User: The target is a response regulator receiver domain-containing protein from Alphaproteobacteria.

Target sequence: MTIEILYVDDEPDLREVATIALEIDPELHVRACGSGAEALAILETWTPDLVLLDMMMPDMDGPTTHSEIRRRFGSRVPIVYITARAQEHERQHLMSLGALGVIAKPFDAMTLATQVHELVDRV

Starting minibinder: SMKLKRKEFLKLLRKIVKILQKKGADLGGPVDFEEVFQYVENMTDDELNTLILIHKKFMSQGDPNGSQKFVRFLVLAYRIANQ

Computed backbone of the complex, before any changes:
Amino acid sequence: MTIEILYVDDEPDLREVATIALEIDPELHVRACGSGAEALAILETWTPDLVLLDMMMPDMDGPTTHSEIRRRFGSRVPIVYITARAQEHERQHLMSLGALGVIAKPFDAMTLATQVHELVDRV
Amino acid sequence: SMKLKRKEFLKLLRKIVKILQKKGADLGGPVDFEEVFQYVENMTDDELNTLILIHKKFMSQGDPNGSQKFVRFLVLAYRIANQ
Repeated sequence: MTIEILYVDDEPDLREVATIALEIDPELHVRACGSGAEALAILETWTPDLVLLDMMMPDMDGPTTHSEIRRRFGSRVPIVYITARAQEHERQHLMSLGALGVIAKPFDAMTLATQVHELVDRV
Repeated sequence: SMKLKRKEFLKLLRKIVKILQKKGADLGGPVDFEEVFQYVENMTDDELNTLILIHKKFMSQGDPNGSQKFVRFLVLAYRIANQ
């Protein structure tokens, strides 16, 4: 069984690196997109096992995207934030919004797959 | 041993970078490659094994530019980790 991941980040280099890094784990398959709006469009026809959601994006930021996912699609898809603001207070705030977890930026490409697999295993 | 494997991989990496620089290949923009080599040198054994697997994946895809794409990935990964 393959674990399907939607990675949402407006930076093309981050999408490229994260996809390569995550897919070293043969159980992980990554689909990436560049905006919250694109993520919402993808979710109309595809339900991933996890959304990895960038916090800071132009036009529609992470929390706004999270809120729209919940409004349109309910709470079935776990959401993990990737954020430079990962101090304990900030982490607790995102968890209070219903996040499954938080991954700190800058992320380490060599360990990202392990971090994500551990989070998915909690579901 | 992983110490020997690390030493041999870094030797290979330095050679690949030298060849690619000589060709004028796009390696993800200006970077101090000694810092990139140090980043690889300082990886844990598990991190290094992951990087070696990524290198192998780039080499196995039948792309004549696989080495260039691998080095570009490594440069980007270094920058991301050091932002």

Advisor: Every structure and binding change discussed here is computed by a model that judges predicted interfaces; none is measured.

User: Where does the L76N+Q83V mutant land relative to the starting design, our first reference?

Advisor: Far below it in predicted binding. The binder's Leu76, on helix 4, rests against target Asp13 and Val17, while its Gln83 only grazes target Pro106. The mutant has no reliable bound arrangement. A polar asparagine may suit Val17 poorly, but the two substitutions are not separated.

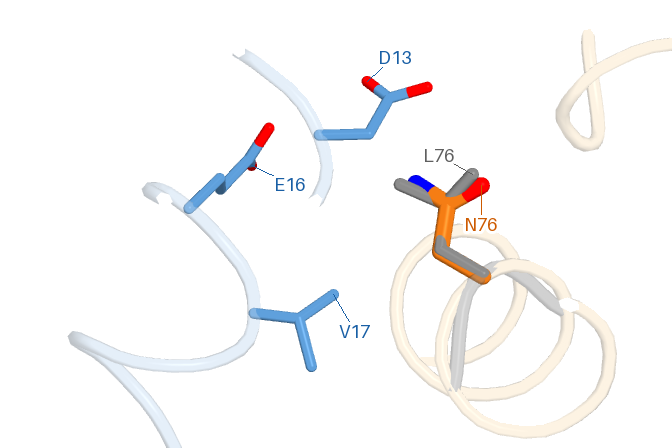
L76N beside target Asp13, Glu16 and Val17, with the old side chain gray, the new one orange and the target's residues blue. Here and below, any dashes link polar atoms that lie close in one sampled model; the text counts only contacts that most of the models share.

User: Would M43L+E47F+L51F+A81L disrupt binding to the target?

Advisor: Yes, predicted binding is severely disrupted. Binder Met43, Glu47 and Leu51 gather around target Met110, and binder Ala81 brushes target Pro106 and Phe107. Larger side chains might crowd these spots, though the mutant cannot be placed well enough to tell.

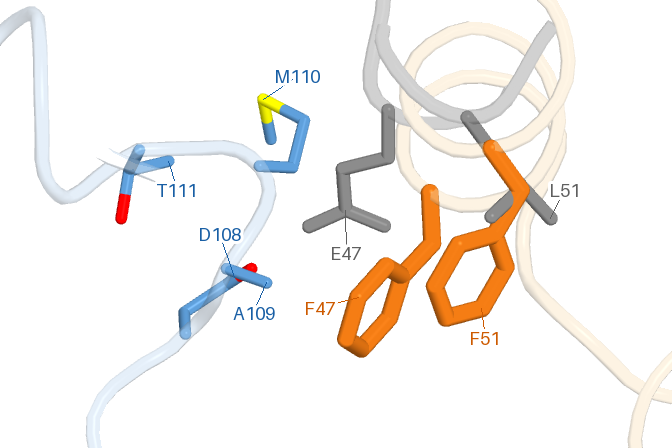
E47F+L51F near target Asp108, Ala109, Met110 and Thr111.

User: Tell me if L51F+F73L compromises binding.

Advisor: Yes, modelled binding is badly compromised. In the reference, binder Leu51 and Phe73 both meet target Met110, and Phe73 also covers target Val17 and Ile20. Swapping leucine and phenylalanine leaves no convincing complex. The composition is unchanged, which suggests that the placement of hydrophobic bulk matters.

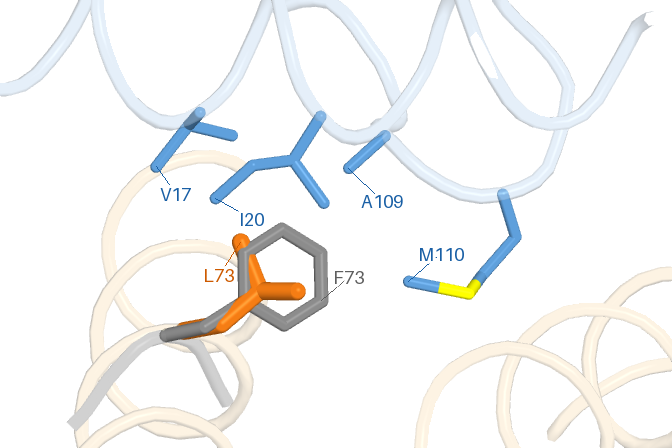
F73L laid onto the reference's pose, with target Val17, Ile20, Ala109 and Met110.

User: If the binder carried K57L+I80S, would its binding get stronger?

Advisor: No, it is expected to weaken sharply. Binder Lys57 hardly reaches target Glu23, but binder Ile80 sits against target Leu14, Val17 and Phe107. A small polar serine would cover that hydrophobic patch poorly. This is a plausible cause only, since the mutant's position is uncertain and Lys57 changes too.

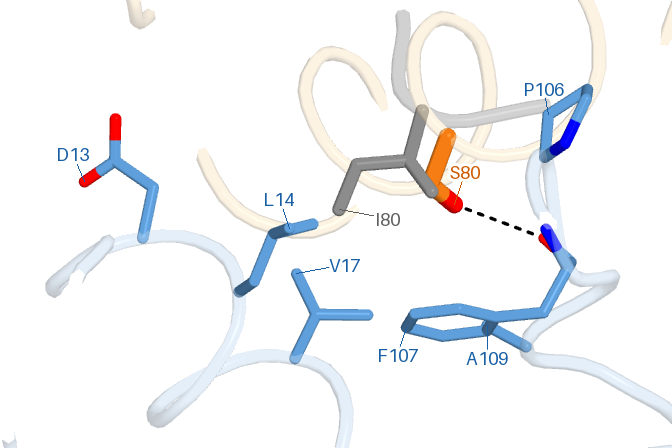
I80S with target residues including Leu14, Val17 and Phe107.

User: Good or bad for binding: E47Q+T50N?

Advisor: Good, by the prediction. On binder helix 3, Glu47 holds a negative charge close to target Asp108. Neutral Gln47 hydrogen-bonds to that aspartate and stays against target Met110. Binder Thr50 also leans on Met110, whereas Asn50 hydrogen-bonds to its backbone and touches target Ile24.

Elsewhere, binder Arg72 loses its salt bridge to target Glu16, and binder Ile80 slips off target Phe107. Less repulsion and the new hydrogen bonds apparently outweigh those losses. This mutant becomes the reference.

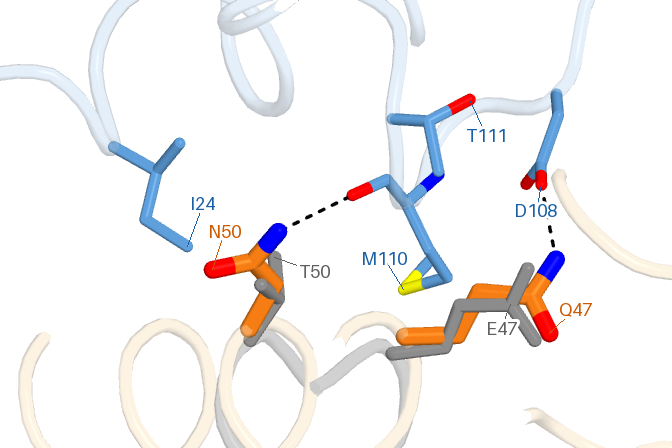
E47Q+T50N with target Ile24, Asp108, Met110 and Thr111.

User: Sort Y39F+Q47I into one of three bins: stronger binder, weaker binder, or no change.

Advisor: A much weaker binder, as modelled, with no dependable docking. Binder Tyr39, on helix 2, only skims target Asp108, while Gln47 hydrogen-bonds to it. Neither new side chain can donate a hydrogen bond, so the aspartate may be left without a polar partner.

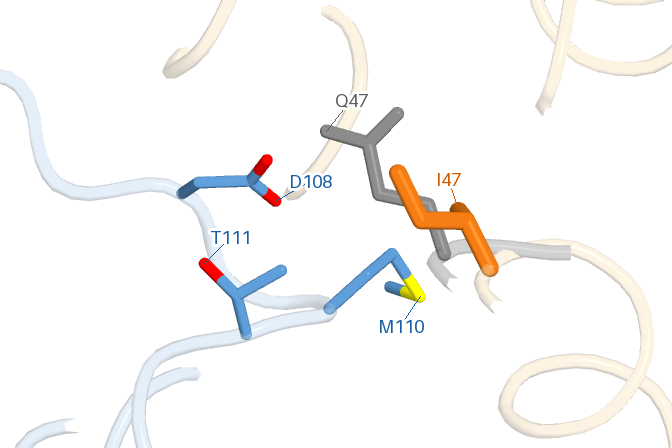
Q47I next to target Asp108, Met110 and Thr111.

User: Where does Y39V+A77W land relative to the reference?

Advisor: Far below it, according to the model. Binder Ala77 lightly touches target Val17, Ala109 and Met110, and tryptophan may simply not fit among them. Shrinking binder Tyr39, near target Asp108, could also contribute. There is no trustworthy mutant complex to check either idea against.

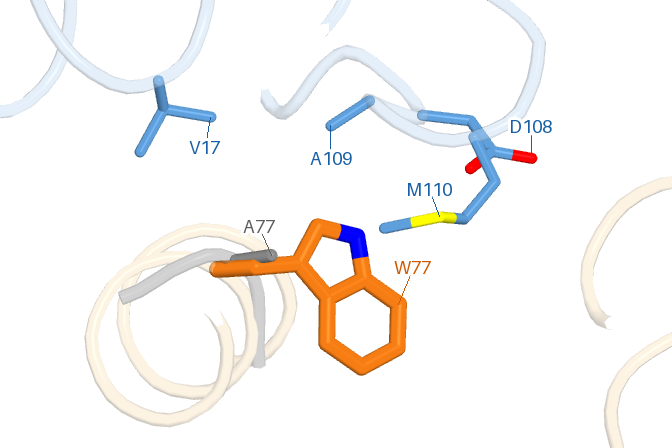
A77W among target Val17, Asp108, Ala109 and Met110.

User: Would Y39E+F73L+I80V+A81E disrupt binding?

Advisor: Yes, the prediction is heavy disruption and no well-defined binding mode. Binder Phe73 and Ile80 both shrink, probably covering less of target Leu14, Val17, Ile20 and Met110. The binder also gains Glu39 near target Asp108, where it could be repelled, and Glu81 near nonpolar target Pro106. No single substitution can be blamed.

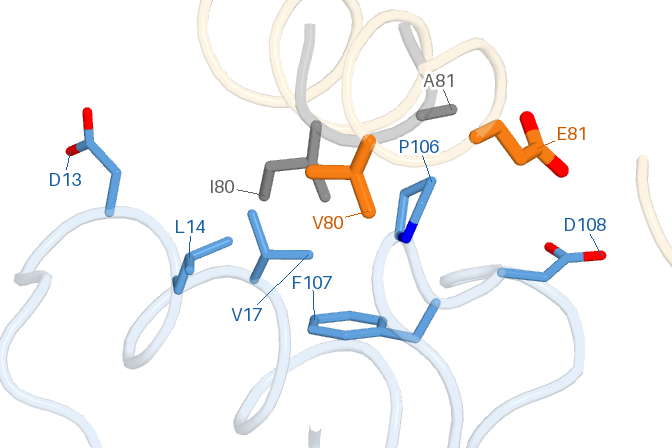
I80V+A81E with target residues including Leu14, Val17, Pro106 and Phe107.

User: Tell me if Q47T+I80W compromises binding.

Advisor: Yes, computed binding falls steeply. Binder Trp80 keeps Ile80's contact with target Leu14, gives up Val17, reaches Lys105 and Phe107, and hydrogen-bonds to the Phe107 backbone. The salt bridge from binder Arg72 to target Glu16 returns as well. However, binder Thr47 lacks glutamine's hydrogen bond to target Asp108, and binder Met43 leaves target Met110. These losses may dominate: new contacts do not guarantee a better design.

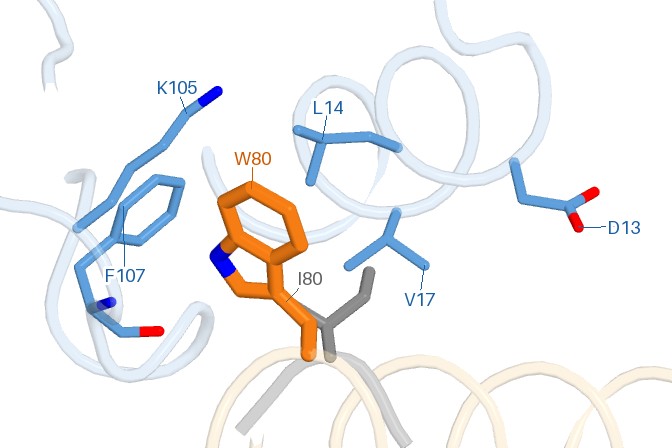
I80W with target Asp13, Leu14, Val17, Lys105 and Phe107.

User: If the binder carried K57F+F58I+F73H+A77R, would it bind more strongly?

Advisor: No, it is predicted to bind far more weakly, with no settled position on the target. Binder Lys57 now hydrogen-bonds to the backbone of target Glu23, which a phenylalanine side chain cannot do. Binder Phe58 and Phe73 both lie against target Ile20. Replacing them, while putting polar His73 and charged Arg77 by target Val17 and Met110, probably spoils the hydrophobic fit.

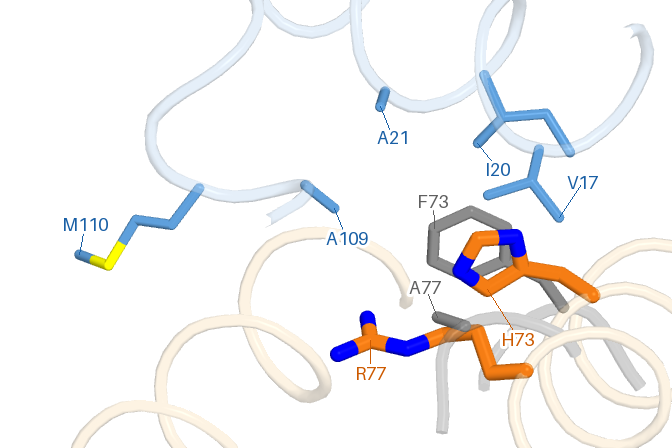
F73H+A77R near target Val17, Ile20, Ala21, Ala109 and Met110.

User: Good or bad for binding: N50V+L76K?

Advisor: Good, in the model. Binder Leu76 offers target Asp13 and Val17 only nonpolar contact. Lys76 still touches both and adds salt bridges to target Asp13 and Glu16. Its hydrocarbon stem and charged tip seem well matched to this acidic edge of a hydrophobic patch.

Binder Val50 trades asparagine's backbone hydrogen bond and contact with target Ile24 for packing against target Met110, and binder Ile80 regains target Phe107. Both substitutions join the reference.

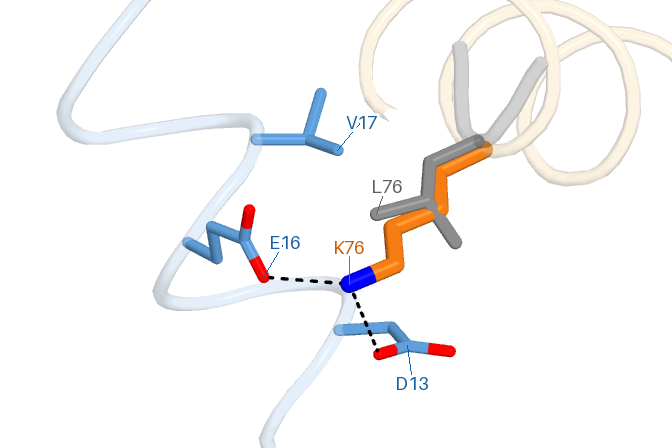
L76K beside target Asp13, Glu16 and Val17.

User: Which bin does F58G+F73V belong in: stronger, weaker, or no change?

Advisor: Weaker, by a wide predicted margin. Binder Phe58 touches target Ile20, but Gly58 makes no lasting contact. Binder Val73 keeps only Ile20, losing phenylalanine's reach to target Val17 and Met110. Binder Val50 and Ile54 pick up target Ile24 and Ile20 respectively, apparently too little to replace the rings.

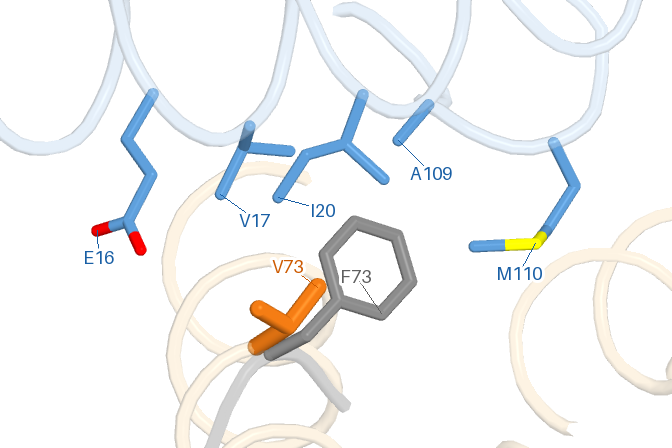
F73V with target Glu16, Val17, Ile20, Ala109 and Met110.

User: Where does M43F+I54H land relative to the reference?

Advisor: Above it in predicted binding. Phe43, in a binder loop, takes over methionine's contact with target Met110. Binder Ile54 touches target Ile24 and Met110, whereas His54 lies against Ile20 and Ile24. Binder Phe73 loses target Val17. The flat rings may fit these surfaces better, though the contacts do not clearly explain the gain. This is the new reference.

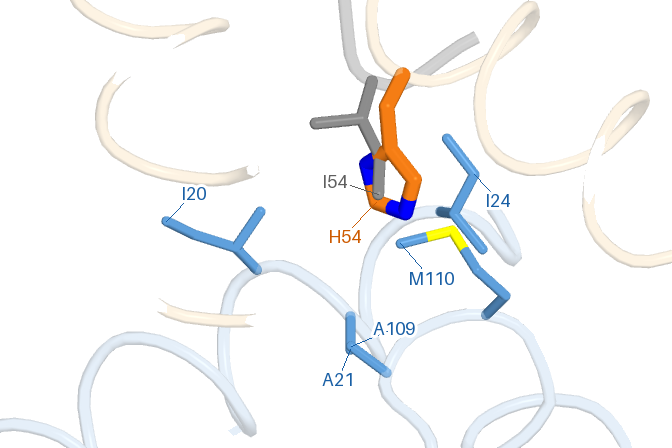
I54H with target Ile20, Ala21, Ile24, Ala109 and Met110.

User: Would Q47D+H54I disrupt binding?

Advisor: Yes, modelled binding drops a long way. Binder Asp47 replaces the hydrogen bond to target Asp108 with a nearby like charge. Returning to Ile54 keeps target Ile24 but gives up Ile20, although binder Phe73 recovers target Val17. Repulsion is a likely contributor, but the reversal at position 54 may matter too.

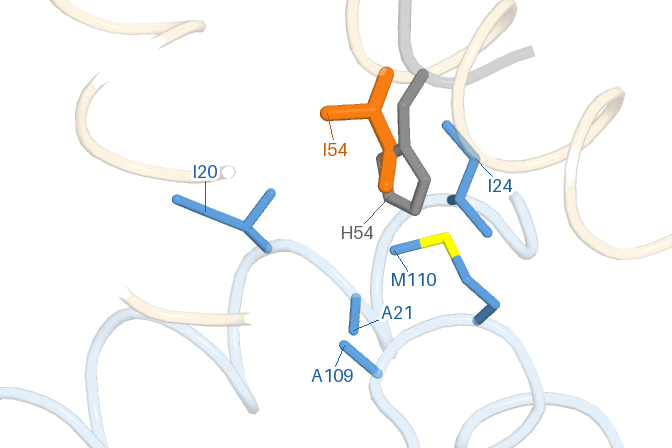
H54I with target Ile20, Ala21, Ile24, Ala109 and Met110.

User: Tell me if Q47H+L53F+K76R+Q83L compromises binding.

Advisor: Yes, a large loss is predicted, even though much is preserved. Binder Arg76 retains the salt bridges to target Asp13 and Glu16, binder Phe53 touches target Ile24 as leucine does, and binder Leu83 gains target Pro106. Binder His47 meets target Met110 and Thr111 but makes no hydrogen bond to Asp108, and Arg76 lacks lysine's close packing against the acids. Those differences may count, but the contacts do not fully explain so large a drop.

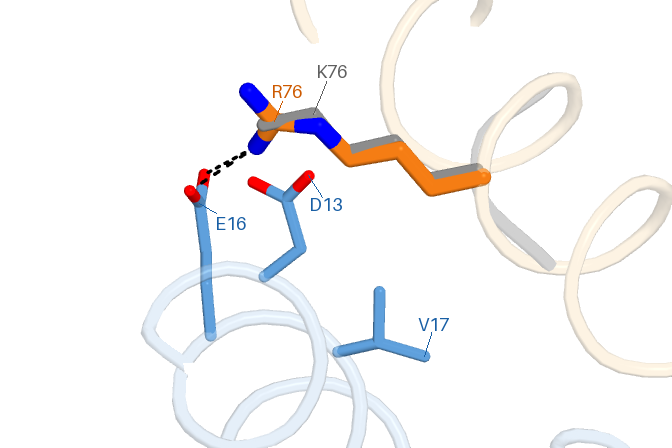
K76R beside target Asp13, Glu16 and Val17.

User: If the binder carried K3A+I19E+K56E+S67A, would its binding get stronger?

Advisor: Yes, it is predicted to get stronger. Binder positions 3 and 19 on helix 1, 56 on helix 3 and 67 on helix 4 make no persistent target contact before or after, and binder Ile80 loses target Phe107. The contacts do not explain this gain; an effect on the binder's fold or overall charge is possible. All four substitutions are kept.

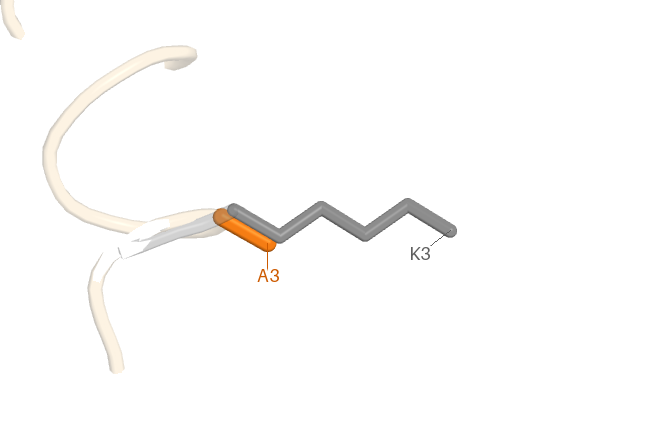
K3A, with no target residue close enough to be drawn.

User: Which design is best overall?

Advisor: The one just described, which carries K3A+I19E+M43F+E47Q+T50V+I54H+K56E+S67A+L76K relative to the start. Its predicted binding is far better than the starting design's, and its interface is modelled with confidence.

Final sequence: SMALKRKEFLKLLRKIVKELQKKGADLGGPVDFEEVFQYVENFTDDQLNVLILHHEKFMSQGDPNGAQKFVRFLVKAYRIANQ

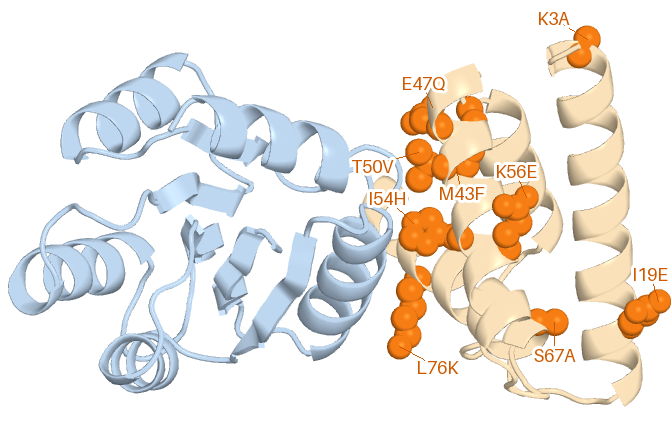
The whole final complex, with the target pale blue, the binder pale orange and the side chains that differ from the start as orange spheres.

User: What does this target want from a binder?

Advisor: The predictions favor a largely hydrophobic face on binder helices 3 and 4. Binder Phe43, Val50, Leu51 and Phe73 surround target Met110. Binder Leu53, His54, Phe58 and Phe73 together cover target Ile20 and Ile24, while binder Ile80 covers target Leu14 and Val17.

Around that face, they favor matched polar partners: a neutral glutamine at binder position 47 for target Asp108, and a lysine at 76 for target Asp13 and Glu16. Binder Lys57 adds a hydrogen bond to the backbone of target Glu23.

They disfavor designs that put an acid at binder position 47 or otherwise lose its hydrogen bond, replace Phe58 or Phe73, put bulk at Ala77, or make Ile80 smaller or much larger. Every mutant combines substitutions, so these preferences for individual positions remain inferences.